# Minibinder variants against a Myb-like domain-containing protein

The target is a Myb-like domain-containing protein from flowering plants (Mesangiospermae), possibly represented here by a single domain.

Target sequence: MCTFQQSPKKTSEGSNGRTSMREFSEDEETLIAMMFKLVGKRWHLIAGRIPGRTAEEIEMYWTSKYSS

Starting minibinder, 79 residues: SMYEKELVALAYEHGGDFLAVFVPHAVNHKGVPPKDLQKLADEPTEENLREVMSKMSEKDLKSALEYSKRELAAIEAAN

A model of the two together, with the target as the first chain:
Amino acid sequence: MCTFQQSPKKTSEGSNGRTSMREFSEDEETLIAMMFKLVGKRWHLIAGRIPGRTAEEIEMYWTSKYSS
Amino acid sequence: SMYEKELVALAYEHGGDFLAVFVPHAVNHKGVPPKDLQKLADEPTEENLREVMSKMSEKDLKSALEYSKRELAAIEAAN
Repeated sequence: MCTFQQSPKKTSEGSNGRTSMREFSEDEETLIAMMFKLVGKRWHLIAGRIPGRTAEEIEMYWTSKYSS
Repeated sequence: SMYEKELVALAYEHGGDFLAVFVPHAVNHKGVPPKDLQKLADEPTEENLREVMSKMSEKDLKSALEYSKRELAAIEAAN
């Protein structure tokens, strides 16, 4: 059984210091794709160009979308 | 313009790093059509860069130059 829901098991995340997993807009997704074509897997560089996103968020987004 | 010359020089010096700071800045702040920026990202040539710059005012080009220099310096310092 596969569901679209993901239930968070933990309410605190101490490993990263940041746990913002809000949805990516289409504008953000487009910009990430352009940036990846330009610089590859340099997530800190990409995140610096996308307001409100961390390198971890960008890497997790990309990995989940294109590696699964 | 002089700002265009400087931006092109940065593109040759920094390659993809320059475009990585320039493209999002142009999208977010200068209202450049996304099609032109996607073409530049797909094919990062001097011709495509100059096409994008031709649609920017001198004020926007100056802002993009100053922003790009600052961000590239920050990237270099972080390495």

The target site comprises helical residues D27, T30, L31, M34, M35, K37, L38, V39, L45, G48 and R49, and loop residues R42 and P51. All structures and binding outcomes are a computational model's presumably reasonable estimates, not measurements. Each round makes replacements in the template, the best design so far, which changes only where stated.

(1) A41K puts a charge in binder helix 3. The starting design has no reliable placement on the target, so its contacts are unknown. In this model, A41K appears to leave the binder worse at binding. The variant's placement is also uncertain, so contacts cannot explain the loss.

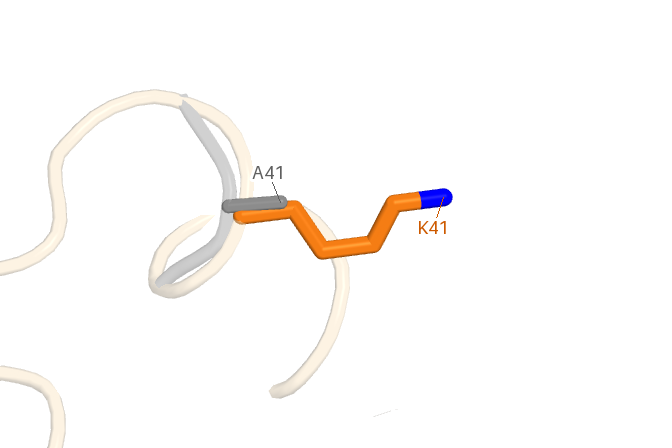
A41K, with the old side chain gray and the new orange; target residues, blue elsewhere, are too distant to draw. These views use one predicted model apiece and draw its polar contacts as dashes; the discussion ignores those that don't recur across predictions.

(2) G16I/D17A/L37R alters binder helices 2 and 3, at positions without assignable contacts. The variant shows reduced predicted binding. Its docking remains unresolved, and no replacement can be singled out.

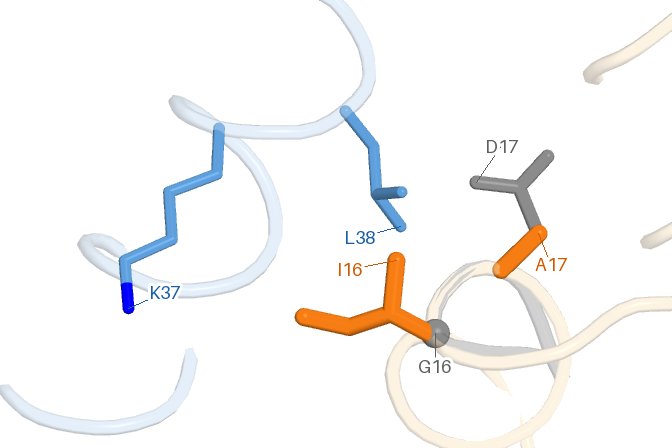
G16I and D17A, with target K37 and L38.

(3) L19K replaces a helix 2 leucine whose partners are likewise unknown. Its computed effect, relative to the template, is to reduce binding. No dependable interface emerges to explain why.

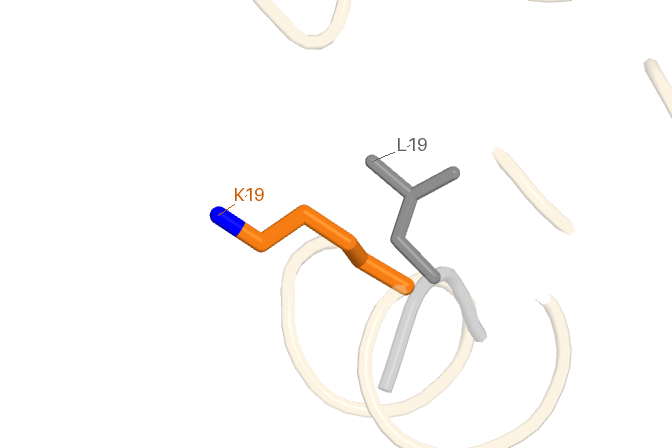
L19K, with no target residue near enough to draw.

(4) P34M replaces a helix 3 proline, also without defined contacts. Predicted affinity turns out far higher, and the variant becomes the template. The binder now docks confidently, its M34 resting against target T30 and M34. Methionine probably supplies a flexible nonpolar contact, and removing proline may also help the helix.

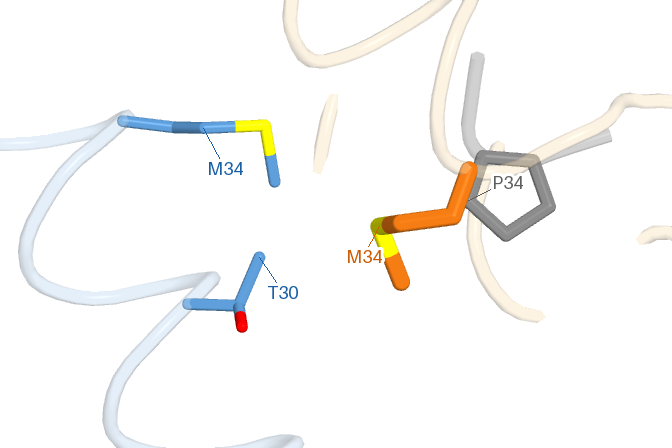
P34M, with target T30 and M34.

(5) D17M/V23Y/Q38Y alters three interface residues. Binder D17 forms a salt bridge with target R42, V23 contacts target M34 and L38, and Q38 contacts target T30 and M34. The modelled outcome is a large loss of binding. Reliable docking disappears, perhaps because the charge pair is removed or the tyrosines crowd the target helix.

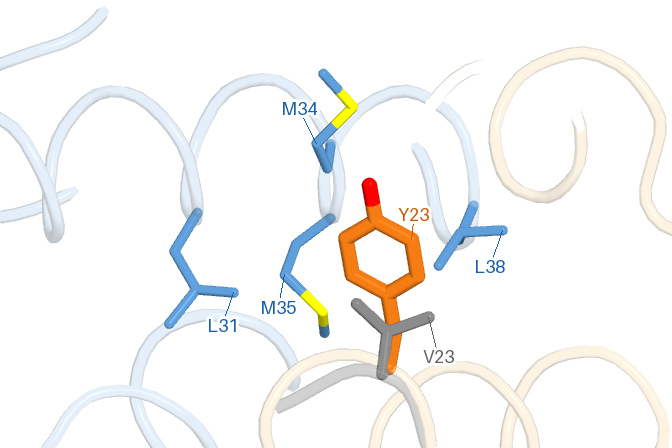
V23Y, with target L31, M34, M35 and L38.

(6) M34F replaces the binder methionine lying against target T30 and M34. In this model, it appears to weaken binding. Phenylalanine keeps both partners, but binder V23 and Q38 lose contact with target M34. In this template, the rigid ring may disturb neighbouring packing.

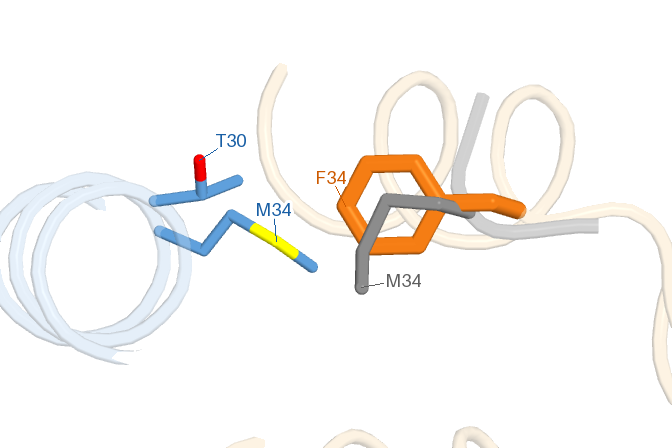
M34F, with target T30 and M34.

(7) H14Y/P24G/D60S replaces binder P24, which contacts target L31, M35 and R49 from helix 2, and two residues without persistent contacts. The variant shows greatly improved predicted binding and becomes the template. G24 only grazes target L31 and M35, while Y14 and S60 remain off the interface. Binder A20 gains contact with target L38, while binder Y67 loses a hydrogen bond to target R49 and E71 loses its packing there. Removing proline may let helix 2 sit better, although that replacement is not isolated.

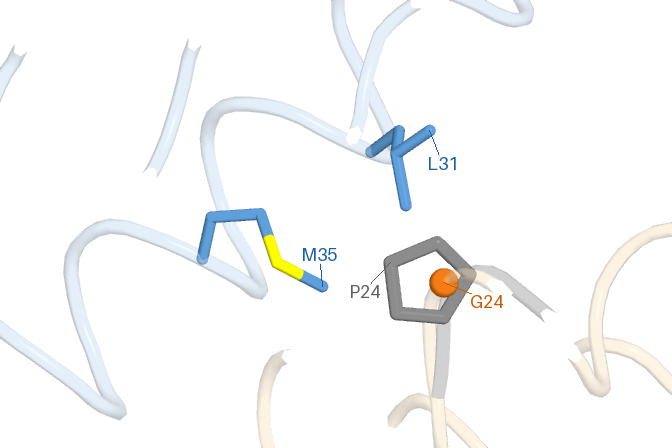
P24G, with target L31 and M35.

(8) L40E/P44K/E46I replaces a binder loop proline that brushes target L38, and residues in helices 3 and 4 with no lasting target contact. Its computed effect is to reduce binding sharply. Placement becomes uncertain, possibly because exchanging nonpolar and charged residues around this loop unsettles the binder's own fold.

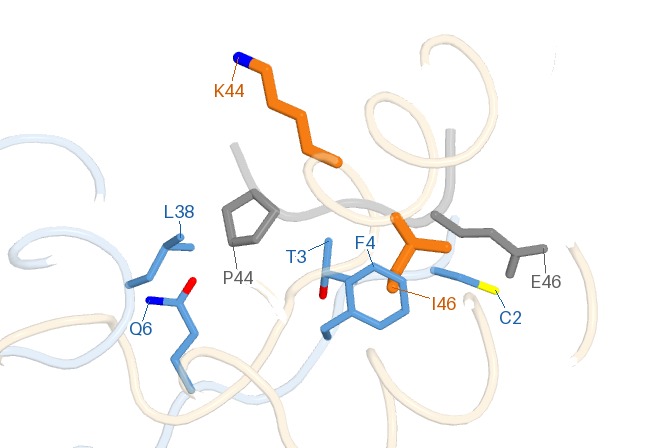
P44K and E46I, overlaid on the template's pose, with target C2, T3, F4, Q6 and L38.

(9) E71L replaces the helix 5 glutamate that forms a salt bridge with target R49. Predicted affinity turns out far lower. Leucine scarcely reaches the arginine and cannot complement its charge, suggesting that the salt bridge matters.

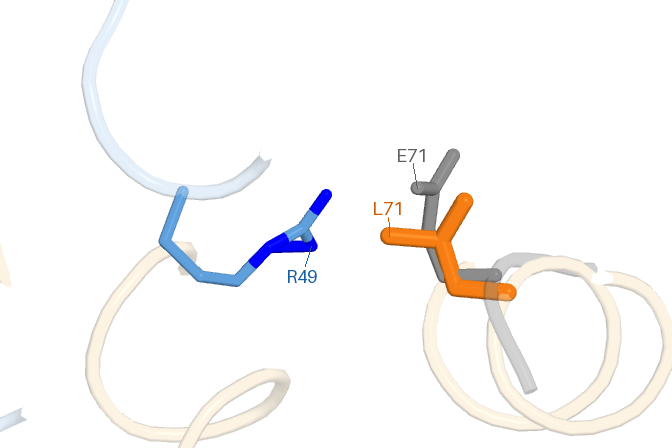
E71L, with target R49.

(10) Y12K/V23I/M34L alters binder Y12, which has no regular partner, V23, which contacts target M34 and M35, and M34, which contacts target T30 and M34. The modelled binding outcome against the template is a wash. I23 keeps both partners, L34 keeps only target T30, and K12 gains none. The two conservative replacements apparently preserve enough nonpolar packing.

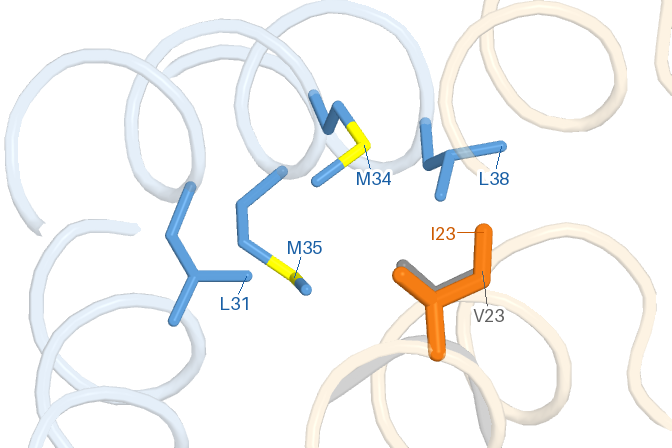
V23I, with target L31, M34, M35 and L38.

(11) G16W/A20I/A41Y enlarges three small binder residues. G16 skims target L38 and V39, A20 meets target L38, and A41 meets target M34 and L38. In this model, the combination appears to leave binding much weaker. The binder has no settled position, plausibly because the added bulk cannot fit around target L38.

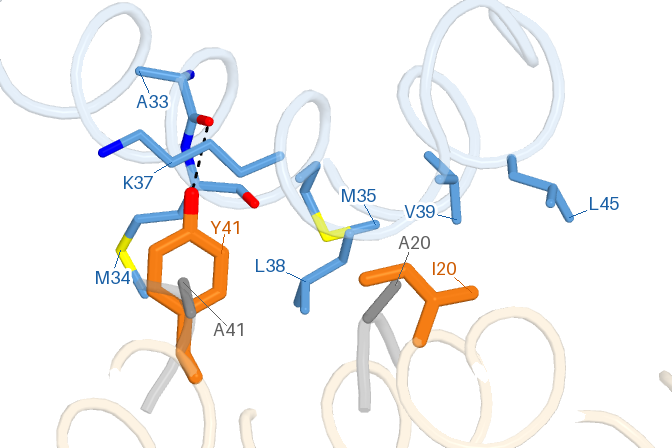
A41Y and A20I, with target residues including M34, K37, L38 and V39.

(12) Y14H/K30L/A41V replaces binder A41, which lies against target M34 and L38, and two residues outside the interface. The variant shows improved predicted binding and is carried forward as the template. V41 adds target K37 to the alanine's partners, while H14 and L30 make no sustained contact. Binder N28 now hydrogen-bonds to the backbone of target R49 and touches target P51, and binder M34 reaches target D27. Binder V23 and Q38 lose target M34, and Q38 also loses target T30. Valine may fill the space better than alanine, although the other replacements could contribute.

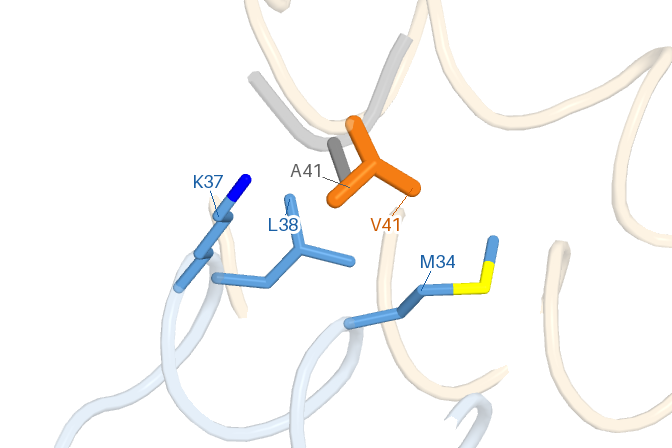
A41V, with target M34, K37 and L38.

(13) E71Y puts an aromatic ring in place of the binder glutamate paired with target R49. Its computed effect is to reduce binding greatly. Tyrosine lies against the arginine but forms no salt bridge. Together with E71L, this suggests that the position needs negative charge more than packing.

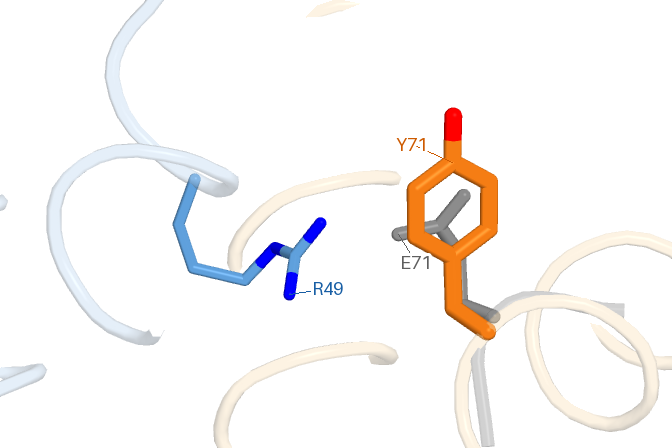
E71Y, with target R49.

(14) G24F/M34Y/V41I enlarges three binder residues. G24 lightly touches target M35 and R49, M34 contacts target D27, T30, L31 and M34, and V41 contacts target M34, K37 and L38. Predicted affinity turns out much lower. No trustworthy arrangement remains. Crowding is plausible, particularly where phenylalanine replaces glycine, but the effects cannot be separated.

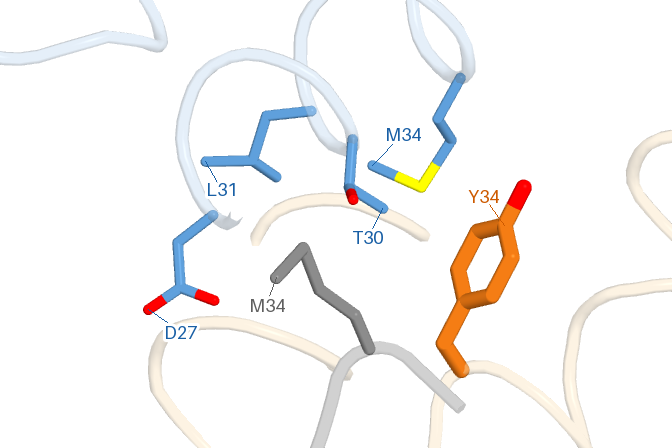
M34Y, with target D27, T30, L31 and M34.

(15) V27A shortens a helix 2 residue that contacts target L31. The modelled outcome is neither a gain nor a loss of binding. Alanine keeps that contact, while binder M34 loses target L31 and binder Q38 regains target M34. A methyl group seems sufficient here.

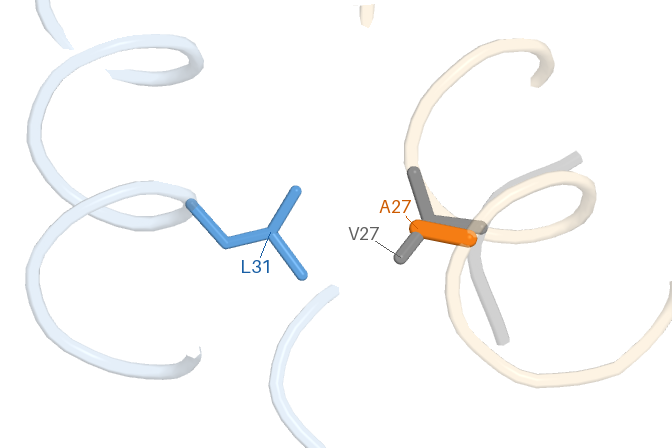
V27A, with target L31.

(16) V32M/M34L/M53L replaces binder M34, which rests on target D27, T30, L31 and M34, and loop and helix 4 residues without stable target contacts. In this model, binding appears no better or worse. L34 retains the same partners, and M32 and L53 acquire none. Leucine again seems an adequate nonpolar substitute for methionine.

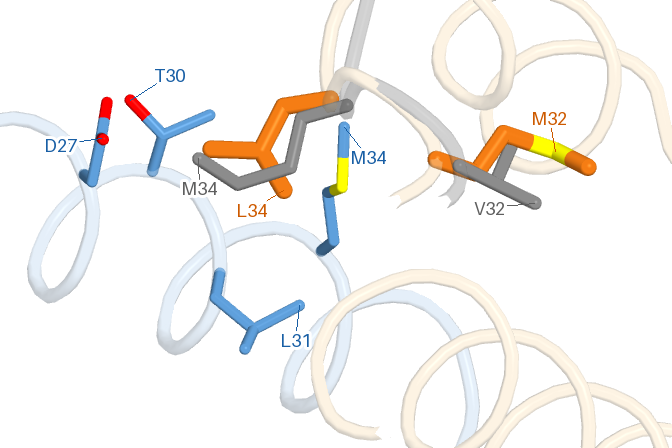
M34L and V32M, with target D27, T30, L31 and M34.

(17) D17E lengthens the binder aspartate that pairs with target R42 and contacts target L45. The variant shows essentially unchanged predicted binding. Glutamate loses the leucine contact but lies along the arginine and keeps the salt bridge, suggesting that either acid serves.

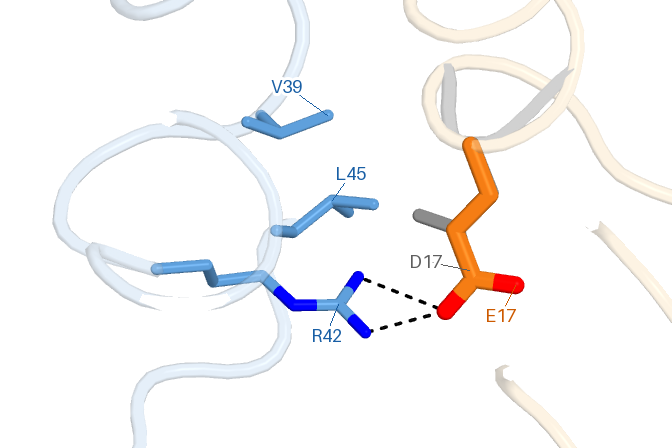
D17E, with target V39, R42 and L45.

(18) D17E/M34Y/D42T alters binder D17 and D42, which form salt bridges with target R42 and K37 respectively, and binder M34, which contacts target D27, T30, L31 and M34. The modelled binding outcome is a draw with the template. E17 keeps its bridge, while T42 hardly reaches target K37. Y34 retains the methionine's partners and hydrogen-bonds to the backbone of target D27. A ring can therefore fit here, and the lost bridge may be dispensable or offset by the new bond.

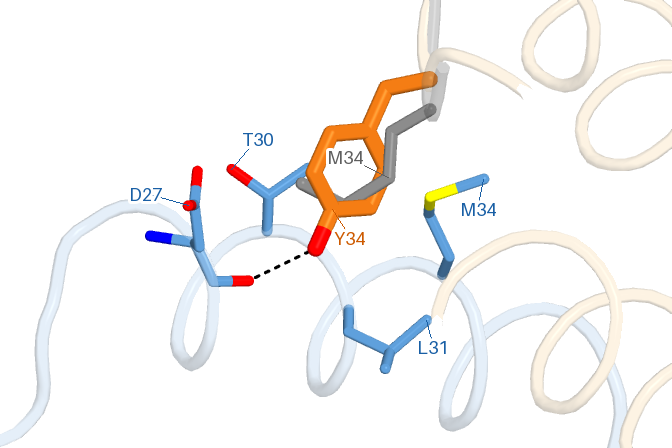
M34Y, with target D27, T30, L31 and M34.

The best design is the round 12 template, which carries P24G/K30L/P34M/A41V/D60S relative to the start. It has a confidently modelled interface and far better predicted binding.

Final sequence: SMYEKELVALAYEHGGDFLAVFVGHAVNHLGVPMKDLQKLVDEPTEENLREVMSKMSEKSLKSALEYSKRELAAIEAAN

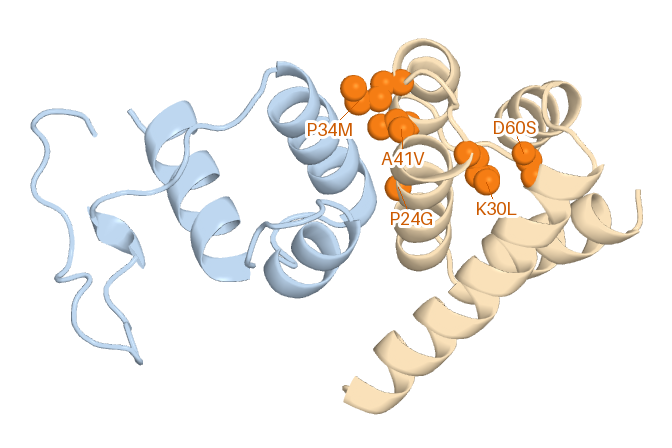
The final complex, with the target pale blue, the binder pale orange and side chains differing from the start as orange spheres.

The predictions favor a binder that lays nonpolar side chains from helices 2 and 3 across target L31, M34, M35 and L38. Binder position 34 suits methionine, with leucine tolerated in combinations and aromatic rings giving mixed results. Binder L19, A20, V23, V27 and V41 extend this surface, and position 27 also accepts alanine. Glycine at 24 and valine at 41 belong to favored combinations, though neither is tested alone. Binder N28 adds a hydrogen bond to the backbone of target R49, and binder I75 covers target L45.

Around this patch, the predictions favor acids facing the target's arginines: glutamate at binder position 71 for R49, and aspartate or glutamate at 17 for R42. The bridge from binder D42 to target K37 appears less critical. Binder features to avoid are proline at 34, leucine or tyrosine at 71, lysine at 19 or 41 and, judging only from combined replacements, much bulkier side chains at 16, 20, 23, 24 or 41.